# Side-chain changes in a minibinder against a MarR-type protein

The target was an HTH MarR-type domain-containing protein from Actinomycetes, and the binder was a helical design of 63 residues.

Target sequence: MATSRDLPQDRLAIGQLLVRLLREFRDDLAAPRTAAGYGDIREPHFQIFGNIRMGGVRLTELAERAQLSLAATSGLVNDLAAMGYVTRRPDPVDGRAKLIELTERGRGLMAVAGDRVADMERRWSELVGRKDFAQMTLTMQRLLDELNPKDSRG

Starting binder: SKLLDDLTVFEIYFGPAMAYNRLQNGSSPEEIEKYKKTVREFIEVAKKQGDKIAVKYLERYLQ

Predicted structure:
């Protein structure tokens, strides 16, 4: 049986790097939400929420952006609406369709999250060196652009 | 309403934070001015839309 001494020991495989760094990001970002009065929101709700267009979004587009089923997206949107972070309004172009949009409470949540992201990136850059952190994020962005040439801006 | 309405929540609220930290890491004067110009444009759009929360948030990242 192979042991850890038989494998490269200089880093984790790329998939494990991504999973662990995403977990660190999510955990760090979640900490201030409770303190600011947004403790009812959970990670799946936050991920849906971040994909809402500021002018409103239809459920089908939101599901596509979030890479979730329509049913899963609908459930998360219902929760967000019940918690007061989003509302539904008739689409002015097609009154039978609904647009999902942020409430004032939803915008307040995101201001807290944005401030935390700024602080977290500063702290993380200090851990590994500011130039190394900046290069890492730029290289990650370049990789994403190469993997999805038509989707470089989202 | 057009520019701000087309951006996602993530783009509006995380974009300035990322740019701010990049500016701290040796950005050129041209890059800094371009960033500040973009943030000022977002503020003006948010003001026209009456979005006080977005204005207050974005102003913190303009200095």

The site combined a target loop, Ile52 to Gly55, with a helical face running from Arg107 to Glu121. The binder met the loop through backbone hydrogen bonds and laid its second and fourth helices against that face. All structures and effects described here were computed, and none was confirmed by experiment. Changes always refer to binder residues.

## Ser28→Thr + Gln49→Glu

These changes left the modelled interface about level with the starting design, which was retained. Loop position 28 made no steady contact in either form. Glu49, in the third helix, gained packing against the target's Met54, while some packing elsewhere was lost.

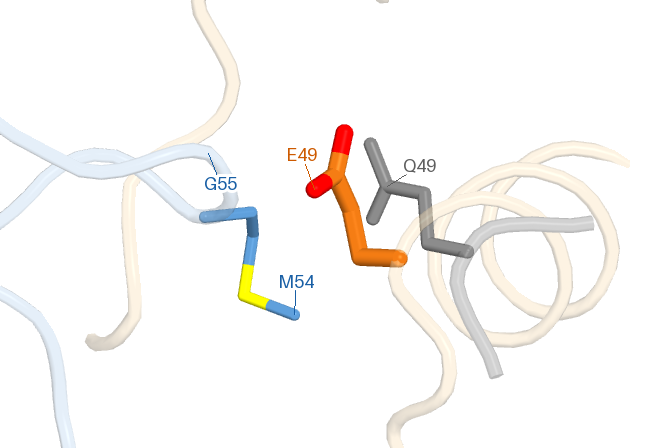
Gln49→Glu beside target Met54 and Gly55, with the old binder laid onto the new pose (old side chain gray, new orange, target residues blue). These views use one predicted model apiece and draw its polar contacts as dashes; some don't hold up in repeat predictions, and the text doesn't count them.

## Gln24→Asp

The modelled interface was essentially unchanged. Both residues only grazed the target's Arg130, probably too lightly for the added negative charge to help.

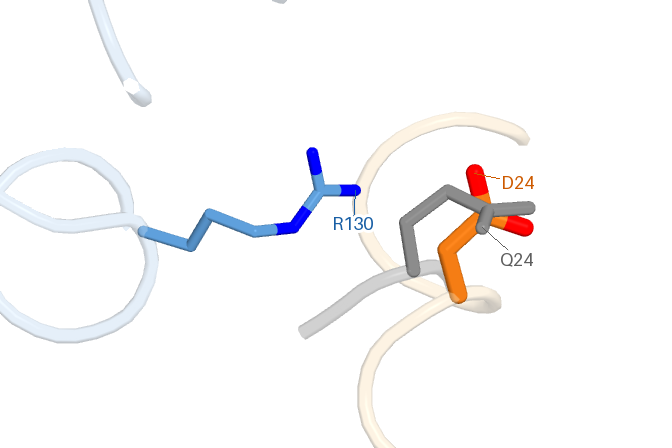
Gln24→Asp near target Arg130.

## Phe14→Tyr + Arg60→Ala

With this pair the modelled interface deteriorated, and no reliable pose emerged. Phe14, in the second helix, had rested on the target's Phe46, Met110, Ala113, Gly114 and Val117, a nonpolar patch that might accommodate a hydroxyl poorly. Arg60 had formed a salt bridge with target Asp115, which alanine cannot do. Either change could have been responsible.

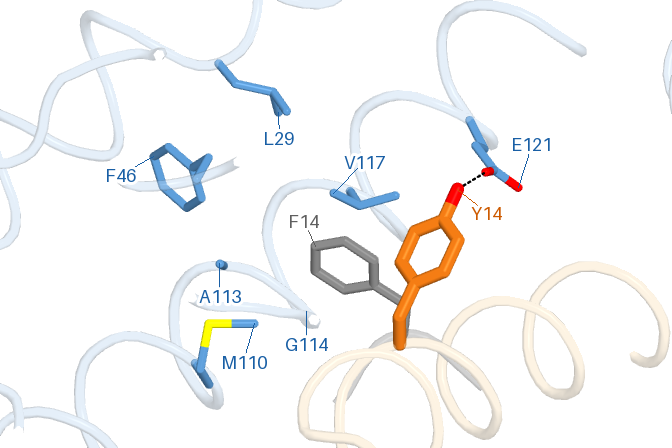
Phe14→Tyr among target residues including Phe46, Met110 and Val117.

## Leu7→Phe + Thr8→Ser

Neither gain nor loss was evident in the modelled interface. Loop position 7 kept its hydrogen bond to the target's Met54, a backbone interaction needing no particular side chain. Ser8 exchanged threonine's packing on target Asn51 for faint contacts nearby.

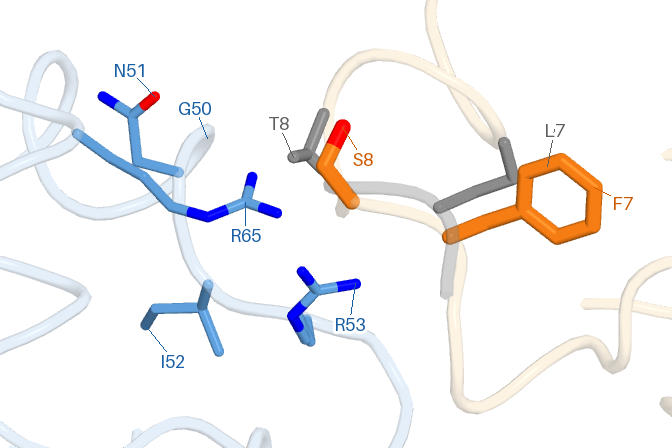
Leu7→Phe + Thr8→Ser beside target Gly50 to Arg53 and Arg65.

## Phe10→Arg

The modelled interface improved, making this the best design so far. Near the start of the second helix, Phe10 had packed against the target's Phe46, Gly50 and Met110. Arginine kept the packing and backbone hydrogen bond with Gly50 and added a hydrogen bond to target Asn51, suggesting that this edge of the site suited a long polar side chain. Binder Asn21 also gained packing on target Arg122.

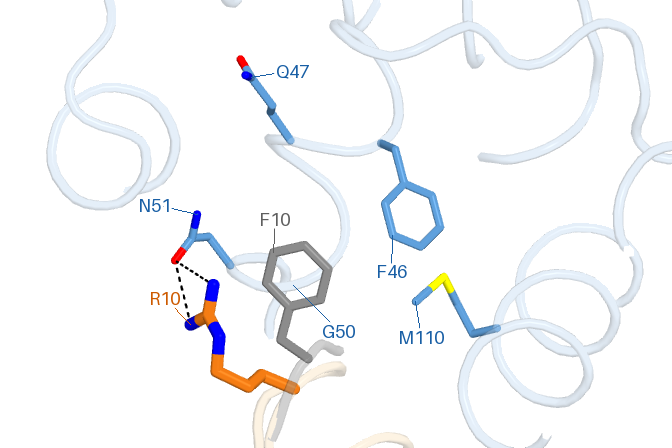
Phe10→Arg with target Phe46, Gln47, Gly50, Asn51 and Met110.

## Leu7→Phe + Phe14→His

Relative to the Arg10 design, the modelled interface deteriorated. Phe7 preserved the backbone bond, but the smaller, more polar His14 only brushed the target's nonpolar patch. Since Phe7 had been tolerated in an earlier pair, histidine was the likelier cause.

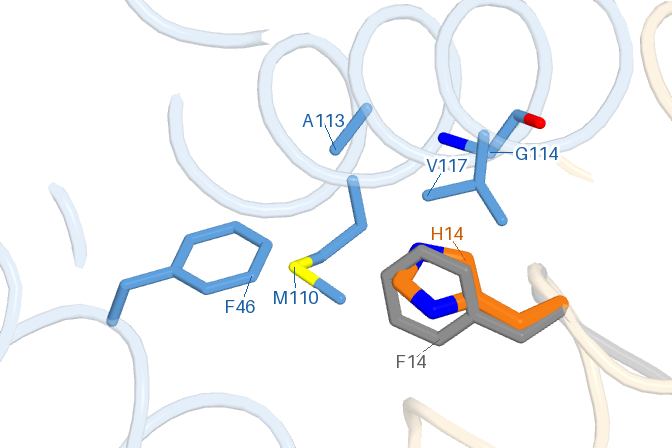
Phe14→His against target Phe46, Met110, Ala113, Gly114 and Val117.

## Tyr61→Asp

This change brought a large deterioration in the modelled interface and left the pose uncertain. Tyr61, in the fourth helix, had hydrogen-bonded to the target's Asp115 and packed on its Ala118. Aspartate removed the ring and presumably placed like charges close together.

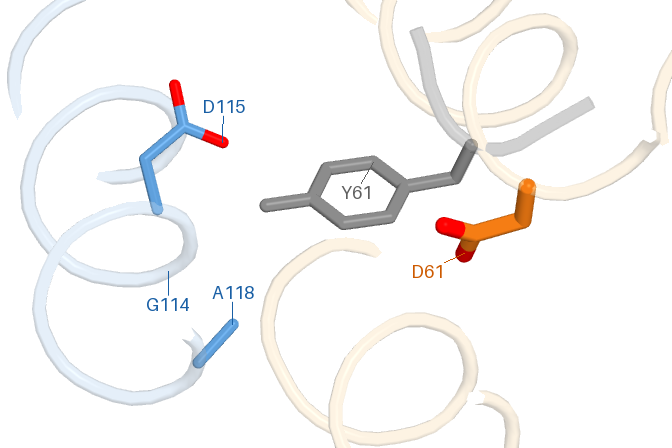
Tyr61→Asp near target Gly114, Asp115 and Ala118.

## Asp5→Pro + Tyr13→Asn

The modelled interface deteriorated sharply, with no dependable pose. Tyr13 had covered the target's Met54, Met110 and Ala111, a surface too broad and nonpolar for asparagine to cover readily. Asp5 had made little contact, but proline could have disturbed the first helix, so the cause remained unresolved.

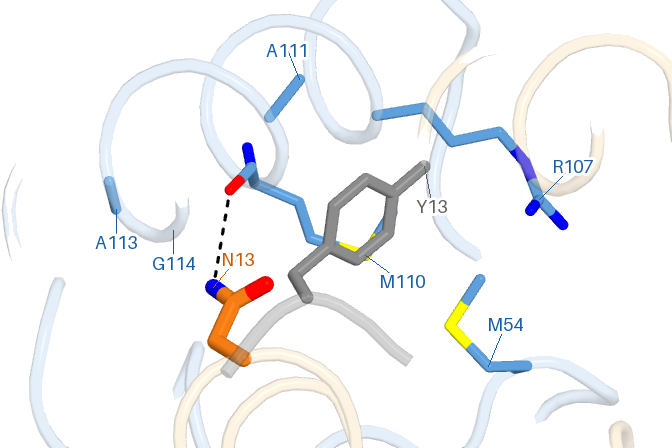
Tyr13→Asn among target residues including Met54, Met110 and Ala111.

## Asp5→Glu + Ala17→Tyr

Here the modelled interface deteriorated. Position 5 remained peripheral. Tyr17 extended alanine's contact with target Ala118 to Val117 and Glu121, but binder Tyr61 lost its hold on Asp115 and Ala118, and binder Asn21 its packing on target Arg122. The ring may have crowded out these neighbours.

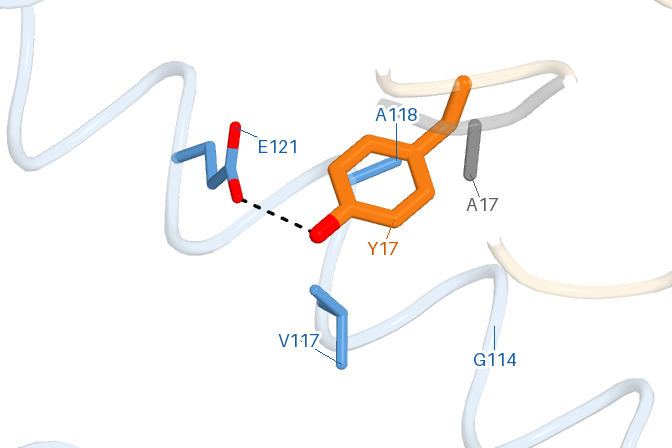
Ala17→Tyr against target Gly114, Val117, Ala118 and Glu121.

## Met18→Lys

No appreciable difference appeared in the modelled interface. Like methionine, lysine lay at the fringe of the target's Glu121, and the opposite charges formed no salt bridge.

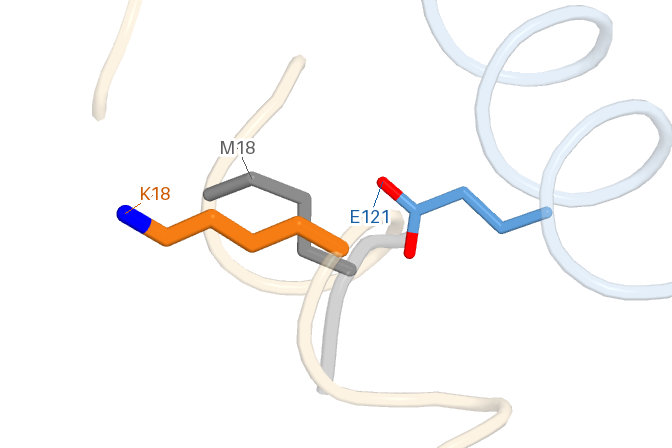
Met18→Lys near target Glu121.

## Arg10→Phe + Gln24→Glu

The modelled interface deteriorated, so Arg10 stayed. Phenylalanine retained the contacts with target Gly50 but gave up the hydrogen bond to its Asn51, while Glu24 only skimmed target Arg130. The result agreed with the earlier preference for arginine, although position 24 could have contributed.

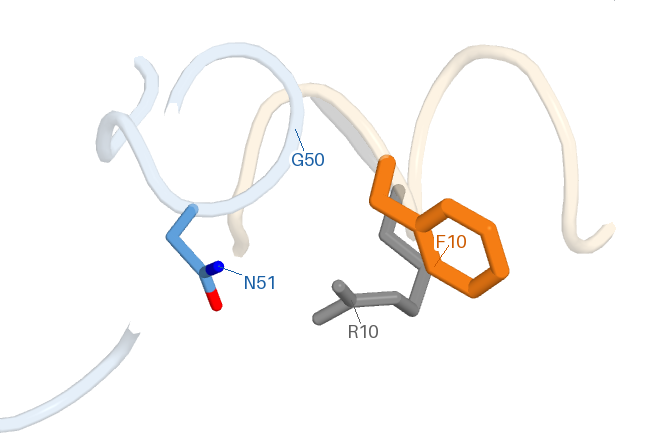
Arg10→Phe beside target Gly50 and Asn51.

## Ala17→Phe + Tyr57→Phe

Together these changes caused the modelled interface to deteriorate. Phe57, in the fourth helix, kept tyrosine's packing on the target's Ala111, Gly114 and Asp115. Phe17 reproduced the contacts of Tyr17, with the same losses at binder Asn21 and Tyr61. That repetition pointed to bulk at position 17, though neither trial isolated it.

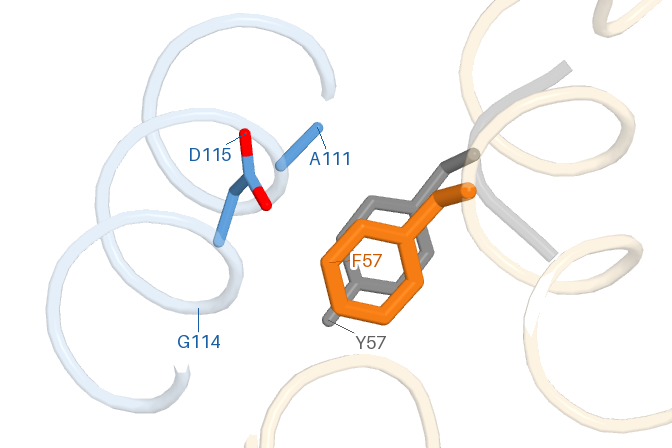
Tyr57→Phe against target Ala111, Gly114 and Asp115.

## Asn25→Glu + Tyr57→Arg

This pair improved the modelled interface and was carried forward with Arg10. Arg57 still packed on the target's Ala111 and formed a salt bridge with its Asp115, which no longer hydrogen-bonded to binder Tyr61. Glu25 lost asparagine's packing on target Arg130. The new charge pair was a plausible source of the gain, but the changes were not tested separately.

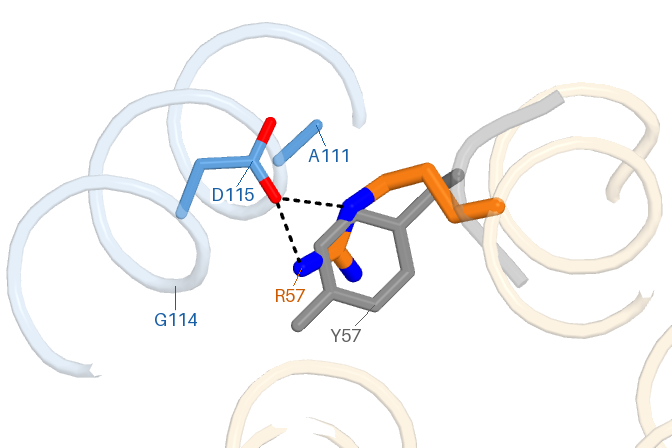
Tyr57→Arg with target Ala111, Gly114 and Asp115.

## Arg60→Lys

The modelled interface held steady, and Arg60 was kept. Lysine lost the salt bridge to target Asp115 at no evident cost, perhaps because binder Arg57 now also paired with that carboxylate.

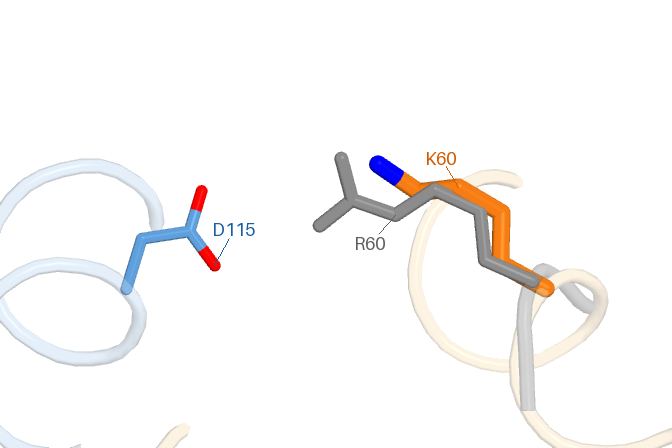
Arg60→Lys near target Asp115.

## Asp51→Tyr

A severe deterioration of the modelled interface followed, and the binder could not be placed with confidence. From the loop before the fourth helix, Asp51 had formed a salt bridge with the target's Arg107 and packed on its Met54. Tyrosine removed the charge and added bulk, either of which could have disrupted this junction.

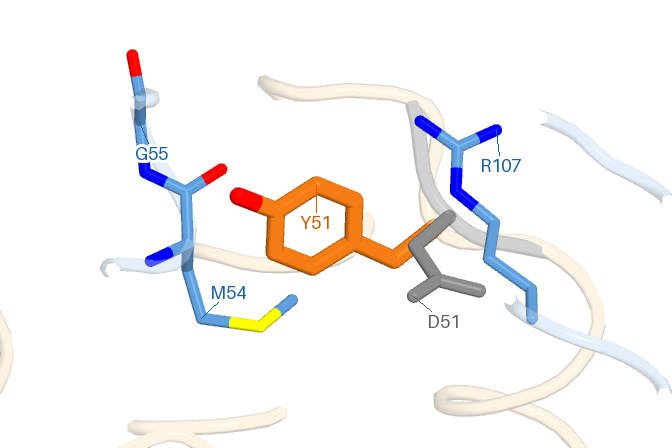
Asp51→Tyr near target Met54, Gly55 and Arg107, with the variant laid onto the earlier design's pose.

## Ile12→Val + Met18→Val

The modelled interface improved, and both changes were adopted. In the second helix, Val12 still packed on the target's Met54, while Val18 kept contact with its Glu121 but not Val117. Binder Phe14 regained packing on target Met110, whereas binder Arg10 lost its bond to target Asn51. Smaller side chains may have eased the fit, but the contacts did not clearly explain the gain.

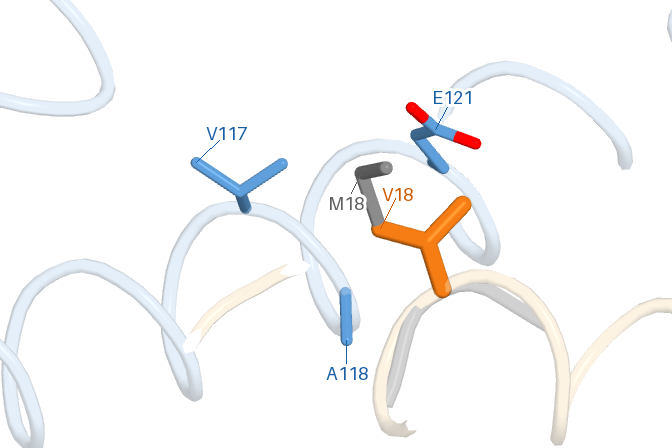
Met18→Val near target Val117, Ala118 and Glu121.

## The resulting design

The best design overall carried Phe10→Arg + Ile12→Val + Met18→Val + Asn25→Glu + Tyr57→Arg. Its modelled interface was confidently predicted and greatly improved over the start.

Final binder: SKLLDDLTVREVYFGPAVAYNRLQEGSSPEEIEKYKKTVREFIEVAKKQGDKIAVKRLERYLQ

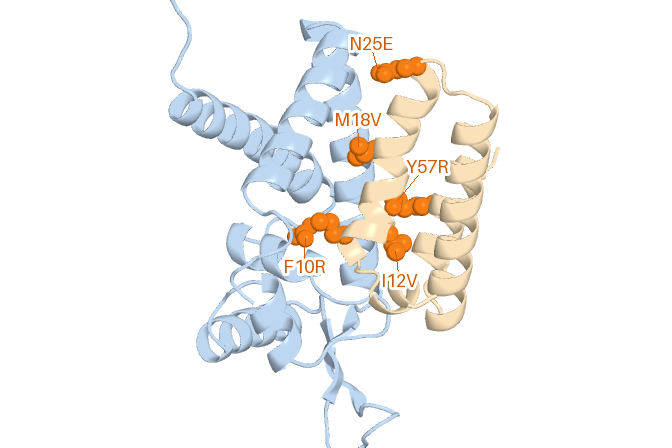
The final complex, with the target pale blue, the binder pale orange and side chains differing from the start as orange spheres.

## What the target asks of a binder

The predictions favored backbone hydrogen bonds from binder positions 7, 9 and 10 to the target's Met54, Ile52 and Gly50, beside a nonpolar centre where binder Val9, Tyr13 and Phe14 surrounded target Met110. Around it they favored complementary charges: binder Asp51 opposite target Arg107, and binder Arg57, backed by the less critical Arg60, opposite target Asp115. Arginine was preferred to phenylalanine at binder position 10, although its bond to target Asn51 proved dispensable, and valines at 12 and 18 did well together.

The predictions argued against aspartate at binder position 61 and tyrosine at 51. On the weaker evidence of paired changes, they also disfavored more polar residues at 14, asparagine at 13 and aromatic rings in place of Ala17.